# Fitting a minibinder to UDP-2,3-diacylglucosamine hydrolase

The binder covers a mostly helical surface of UDP-2,3-diacylglucosamine hydrolase from Thiomicrorhabdus, where aromatic and aliphatic side chains lie between charged ones. It has 93 residues, with three helices and a long acidic loop.

Target sequence: MPDQTQQTSLVIADIHLQPNQLQHPINQTFLRFLQQKAIHAQRLYILGDLFEVWLGDDIGLQQYPTEIQALKELSNSGTELYLQYGNRDFLMRKRFQQASGVHLLADEYTLTIGDREVLILHGDQLCTDDIDYQKMRRIFRNPIIQWLFLHLPKSKRIKIGEKMRQESIQAGKTKNAEIMDITEEALQALLQRHPGCTTVIHGHTHKPAQHTHHFNGQDYQRYVLSDWRPATQYLSLTADGIETHEFE

Starting binder: GEEEEDDDEGEREEDEHNESFRSYLKAFRLFMKALLEALKKFKNNGDDDDDDDDFYEDDDKEAKILRKNYPKLAKELKKLYKRVDEKEKKFEQ

Computed backbone of the complex, before any changes:
Amino acid sequence: MPDQTQQTSLVIADIHLQPNQLQHPINQTFLRFLQQKAIHAQRLYILGDLFEVWLGDDIGLQQYPTEIQALKELSNSGTELYLQYGNRDFLMRKRFQQASGVHLLADEYTLTIGDREVLILHGDQLCTDDIDYQKMRRIFRNPIIQWLFLHLPKSKRIKIGEKMRQESIQAGKTKNAEIMDITEEALQALLQRHPGCTTVIHGHTHKPAQHTHHFNGQDYQRYVLSDWRPATQYLSLTADGIETHEFE
Amino acid sequence: GEEEEDDDEGEREEDEHNESFRSYLKAFRLFMKALLEALKKFKNNGDDDDDDDDFYEDDDKEAKILRKNYPKLAKELKKLYKRVDEKEKKFEQ
Repeated sequence: MPDQTQQTSLVIADIHLQPNQLQHPINQTFLRFLQQKAIHAQRLYILGDLFEVWLGDDIGLQQYPTEIQALKELSNSGTELYLQYGNRDFLMRKRFQQASGVHLLADEYTLTIGDREVLILHGDQLCTDDIDYQKMRRIFRNPIIQWLFLHLPKSKRIKIGEKMRQESIQAGKTKNAEIMDITEEALQALLQRHPGCTTVIHGHTHKPAQHTHHFNGQDYQRYVLSDWRPATQYLSLTADGIETHEFE
Repeated sequence: GEEEEDDDEGEREEDEHNESFRSYLKAFRLFMKALLEALKKFKNNGDDDDDDDDFYEDDDKEAKILRKNYPKLAKELKKLYKRVDEKEKKFEQ
């Protein structure tokens, strides 16, 4: 039988690697996490917002070269790497996958650990009280819209990305940076779409916690992942259950 | 038809929510304008008066879908751009 570390899946989200800033504390902490923790696991699941911004593989591979190489080396060492799109990084494509060894997953994905099924997602689709954000998400996640954007010149895409980053930074400085939480209604609809899953793991809200939910006579567990500051909390999943760990 | 009710307790949270969206309006408008420009280049790809020869491959799956749905998509994008542009102008006052 493989040892216990080879049967472990790790789950993280909301890293927000900074472009062209390898020495940024978040980027350095992520590299140490890969070298010290992920290398001992069978699988790593990243539930969106790995990158602060991704404007296409032609730009992103140039903005994150060391981080992508580290992911590739981890993949070559035997750890399977999986990524879901976040609200900041939803334009990764085939060149990213080949360069990093990361496999892209559907937005709502069920994984099997022992005899349990665990539902993973980024979580921004559950913030249904933010009506304007949900409208923008529909536009940004439309494959034809993404195709059009990716056919813009690199310089124009970079300019747009810089403006979006500047507006995000300014919003954090001038008002409460609190992200709107998920709604119970959206969570219930999610669980009805995935019968058999009684455990959900998501990120996005930056409010790490474990919640118990009850509806239709059934208990559900919801784990919310931490953002990176650069210290974080990550989850380990084994046949014995789900454990929270700190890393810095 | 949607029904909306004004709610005094909800107005403070709506104002904070609207200010978060306001912080992205300039970038969102720029993004929408760029999409409209890309859509125009796509439409003109069959006309050879553009000095950028190859916007897309004719057999691209996305190009075929867009060609089939171009009038509806163009209409939707223009409506969204106009809405965002009007909202951004209101916030600048």

All structures and changes in binding here are computed by a model, and none is measured. Each candidate mutates the baseline, the best design so far, and is compared with it.

## The loop and the helical faces

Problem: What happens with E5A in binder helix 1, plus D49F and D59E in the loop?

Solution: The candidate is predicted to destabilize the complex and is set aside. None of the original residues holds a lasting contact with the target, and the mutant cannot be placed reliably, so contacts offer no explanation.

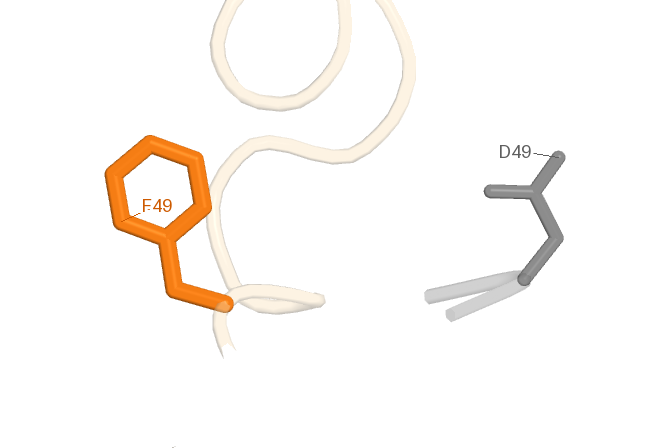
D49F overlaid on the earlier pose, with the old side chain gray and the new one orange; target residues, blue in these close-ups, are too distant to appear. Throughout, dashed lines are the polar contacts of just the one model drawn; some don't hold up in repeat predictions, and the text doesn't count them.

Problem: How do A27I in helix 1 and R83F in helix 3 fare?

Solution: Predicted stability is essentially unchanged, so the baseline stays. Ile27 keeps alanine's contact with target Met164 but loses Lys163. Phe83 rests against target Asp132 and removes a positive charge near Lys135, while binder Phe21 leaves target Met136. Gains and losses may cancel.

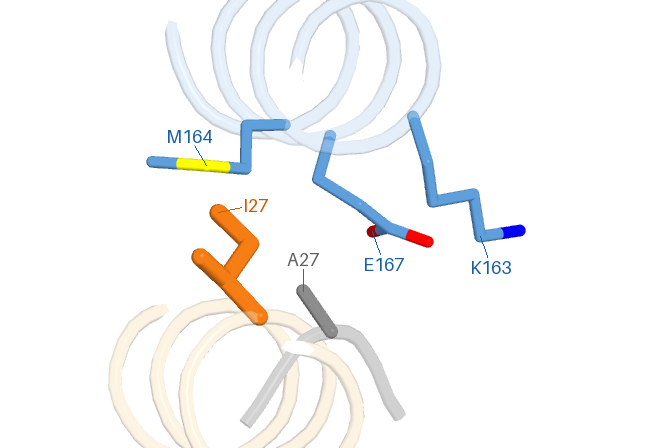
A27I beside target Lys163, Met164 and Glu167.

Problem: What follows from A38M in helix 1, Y56T in the loop and L80Y in helix 3?

Solution: These mutations are predicted to destabilize the complex and are dropped. Originally, Ala38 meets target Leu148 and Leu152, Tyr56 meets Trp147, and Leu80 meets Ile139. Methionine might crowd the leucines, but the mutant's placement is too uncertain to tell.

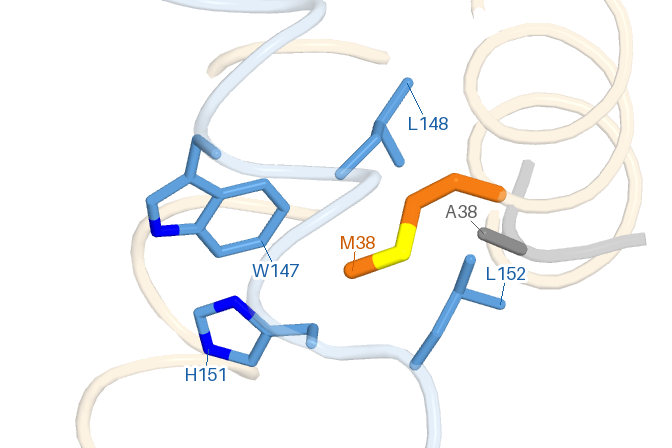
A38M overlaid on the earlier pose, near target Trp147, Leu148, His151 and Leu152.

## Helix 1 and its neighbors

Problem: What do two arginines in helix 1, H17R and S20R, bring?

Solution: The model predicts no real change in stability, and neither is kept. Position 17 loses target Met180, and the previously unengaged position 20 only grazes Glu178. As the binder moves, its Tyr24 replaces Phe21 against target Met136.

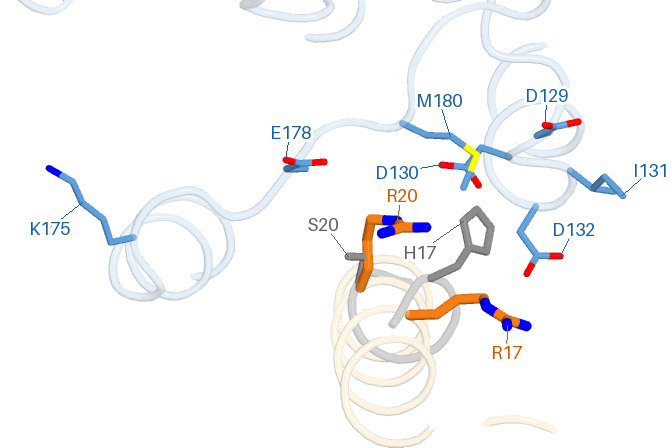
S20R and H17R with target residues including Asp132, Glu178 and Met180.

Problem: What if H17R comes with A34G and A38S, further along the helix?

Solution: This combination is predicted to stabilize the complex and becomes the baseline. Ser38 retains alanine's contacts with target Leu148 and Leu152 and adds a hydrogen bond to the Leu148 backbone. Gly34 only brushes Leu152, and Arg17 again lacks the Met180 contact. The binder resettles, bringing its Ser23 and Ala27 to target Glu167. Serine's small polar side chain plausibly helps, though no candidate tests it alone.

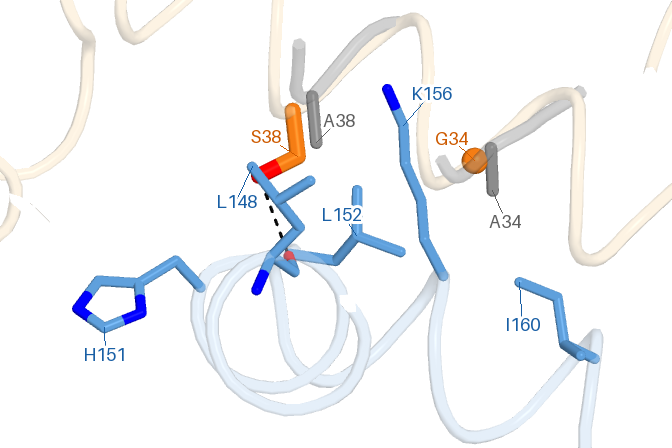
A38S and A34G near target Leu148, Leu152 and Lys156.

Problem: How does the complex respond to E9Q and F28R in helix 1, with L66Y in helix 2?

Solution: Strong destabilization is predicted, and the candidate is discarded without a dependable binding arrangement. In the baseline, Glu9 is unengaged, Phe28 lies against target Met136 and Phe140, and Leu66 against Trp147. Placing arginine's charge among nonpolar residues is a likely cost, although the bulkier Tyr66 could contribute.

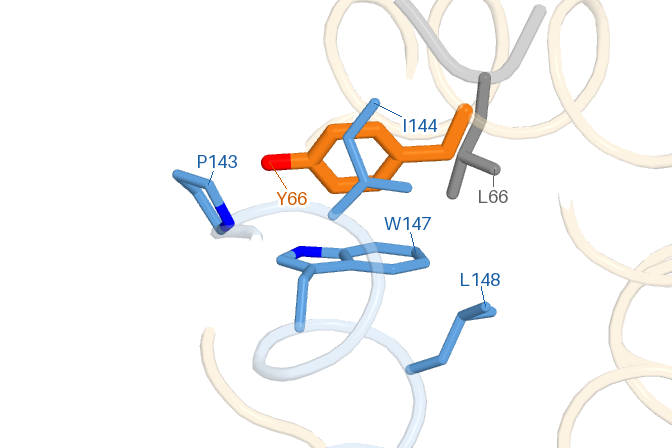
L66Y near target Pro143, Ile144, Trp147 and Leu148.

## The loop, helix 2 and the middle of helix 1

Problem: What comes of F55A in the loop and E62F in helix 2?

Solution: The pair is predicted to destabilize the complex and is not adopted. Phe62 adds target Pro143 to glutamate's contacts with Ile144 and Trp147, but Ala55 gives up phenylalanine's hold on Trp147 and His151. The binder also moves, breaking Ala27's backbone hydrogen bond to target Glu167. The losses may outweigh the new packing.

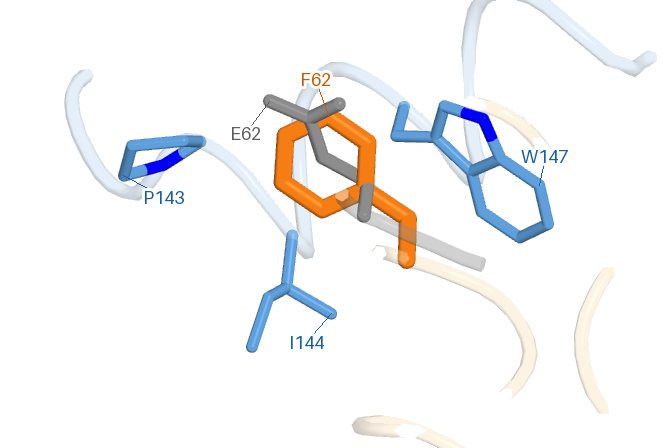
E62F beside target Pro143, Ile144 and Trp147.

Problem: Where do S23A, A27I and L35A, all in helix 1, lead?

Solution: Predicted stability stays about level, and the baseline stands. Ala23 loosens its contact with target Glu167. Ile27 touches Met164 and Glu167 but loses the hydrogen bond, and Ala35 only skims Ile145, Leu148 and Phe149. Repositioning brings binder Phe31 to target Phe90 and binder Lys26 to Glu167, perhaps compensating.

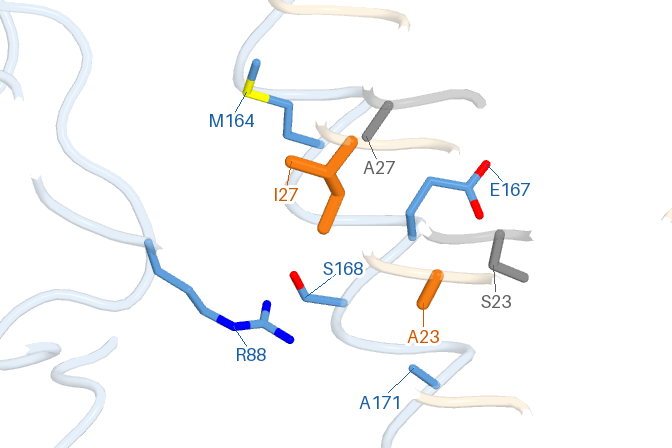
A27I and S23A near target Met164, Glu167 and Ala171, with the old binder overlaid on the new pose.

Problem: And if L35A is paired with F28L in the same helix?

Solution: The pair is predicted to stabilize the complex greatly, and both mutations enter the baseline. Leu28 keeps target Met136 and Phe140 and adds Ile139, while Ala35 retains only Leu148. Binder Tyr24 now meets target Tyr133 and Phe140 and hydrogen-bonds to the Asn87 backbone, although Ala27's bond to Glu167 disappears. Smaller nonpolar side chains may let the helix seat better, but the gain belongs to the pair.

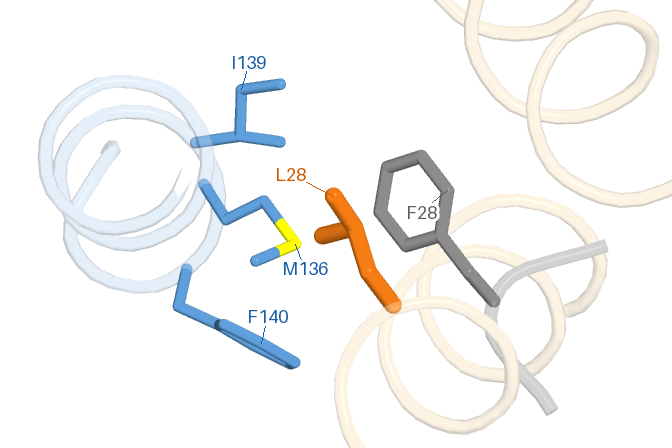
F28L against target Met136, Ile139 and Phe140.

## The nonpolar center and its borders

Problem: What is the effect of L25F in helix 1 with D59E in the loop?

Solution: A large loss of stability is predicted, so both are rejected. Phe25 keeps leucine's contact with target Met136 and adds Asp132, but binder Tyr24 loses its hydrogen bond to target Asn87. The larger ring may disturb its neighbor. Position 59 stays off the target, yet D59E also appears in an earlier destabilizing candidate and cannot be cleared.

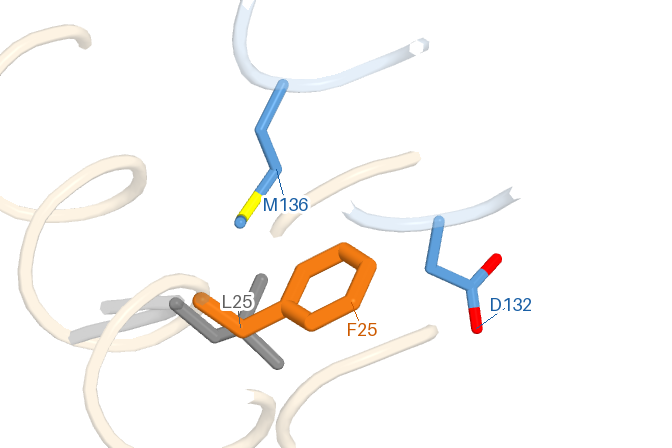
L25F beside target Asp132 and Met136.

Problem: How about D60I in the loop and L77F in helix 3?

Solution: Together they are predicted to destabilize the complex severely and are left behind. Asp60's faint contact with target Trp147 vanishes, as does Leu77's contact with Ile145. Leucine may fit here better than a rigid ring, but these modest changes do not fully explain so large a drop.

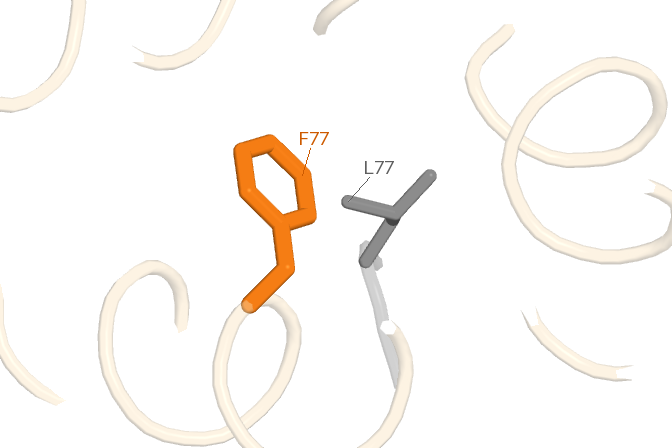
L77F with the old binder overlaid on the new pose and no target residue near enough to show.

Problem: What do R17E and F31L do in helix 1?

Solution: They are predicted to destabilize the complex sharply, and the baseline remains. Arg17 only grazes target Met180, whereas Phe31 nestles among Phe90, Phe140, Ile145, Gln146 and Phe149. Leucine probably fills this aromatic pocket poorly, but the mutant has no trustworthy placement, and the charge reversal may also matter.

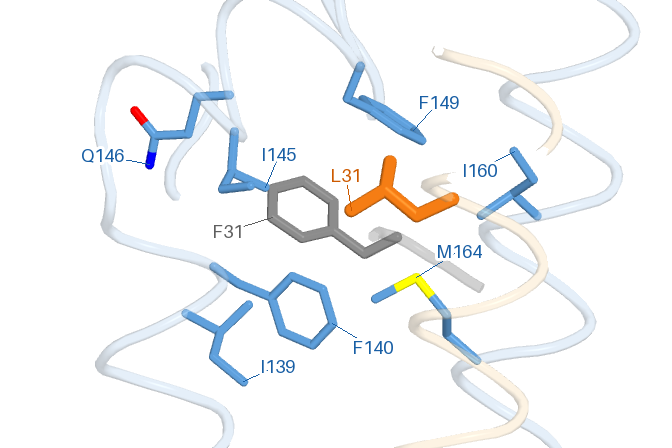
F31L among target residues including Phe140, Ile145, Gln146 and Phe149.

## The loop beside target Trp147

Problem: What results from E5A in helix 1 with D54N and Y56P in the loop?

Solution: The complex is predicted to be about as stable as before, and nothing is carried forward. Positions 5 and 54 remain unengaged. Pro56 loses tyrosine's contacts with target Trp147 and His151, while binder Met32 gains Ile145. Tyr56 seems dispensable in this setting.

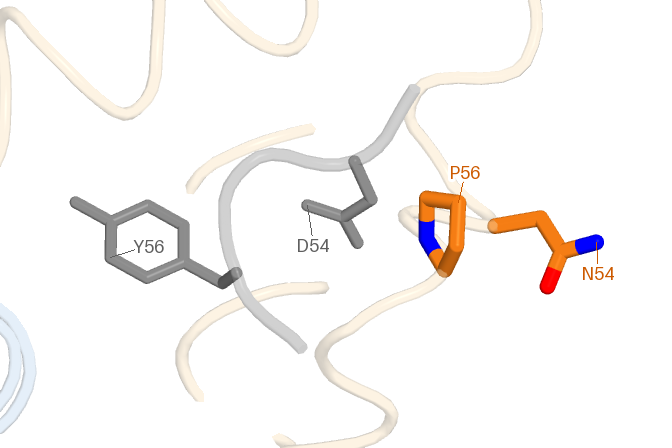
Y56P and D54N with the old binder overlaid on the new pose and no target residue within drawing range.

Problem: What happens when D49F in the loop accompanies E62F in helix 2?

Solution: Predicted stability holds roughly steady, leaving the baseline in place. Previously unengaged, position 49 now reaches target Trp147 and His151, and Phe62 again adds Pro143. Binder Ile65 and Leu66 both lose target Ile144, so the added rings may simply trade one set of contacts for another.

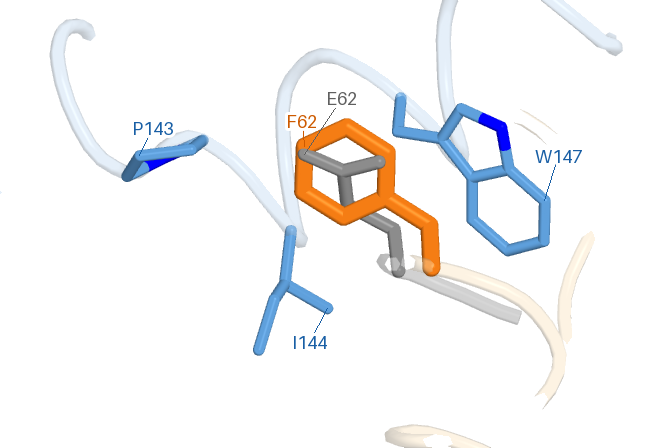
E62F near target Pro143, Ile144 and Trp147.

## What the target wants

The best design carries H17R, F28L, A34G, L35A and A38S. It has a confidently modelled interface and is predicted to form a much more stable complex than the starting binder.

Final binder: GEEEEDDDEGEREEDERNESFRSYLKALRLFMKGALESLKKFKNNGDDDDDDDDFYEDDDKEAKILRKNYPKLAKELKKLYKRVDEKEKKFEQ

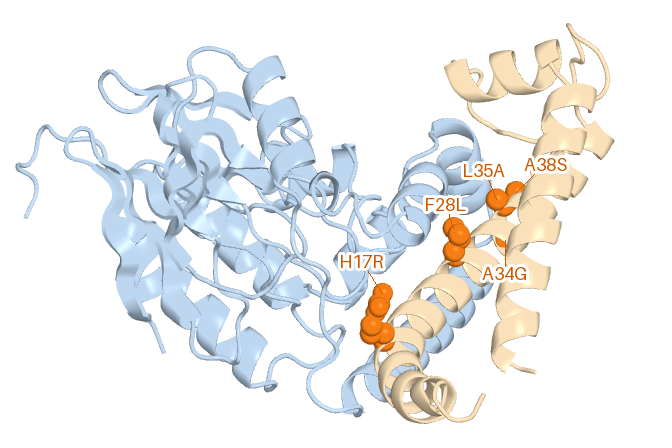
The final complex, with the target pale blue, the binder pale orange and the mutated side chains as orange spheres.

The predictions favor a nonpolar center on binder helix 1, with phenylalanine at 31 in the aromatic pocket, leucine at 28 against target Met136, Ile139 and Phe140, and leucine at 25. Small residues suit 34, 35 and 38. Binder Ser38 hydrogen-bonds to the backbone of target Leu148 and Leu152, and Tyr24 to that of Asn87.

Around this center, binder Phe42 and Leu66 cover target Trp147, and Leu77 meets Ile145. Binder Lys26, Glu37 and Lys87 form salt bridges with target Glu167, Lys156 and Asp132, respectively.

Since the mutations come in groups, the warnings are inferences. The predictions discourage charge at 28, a smaller side chain at 31, and added bulk at 25, 38 or 77. Extra aromatic rings around target Trp147 bring no predicted gain.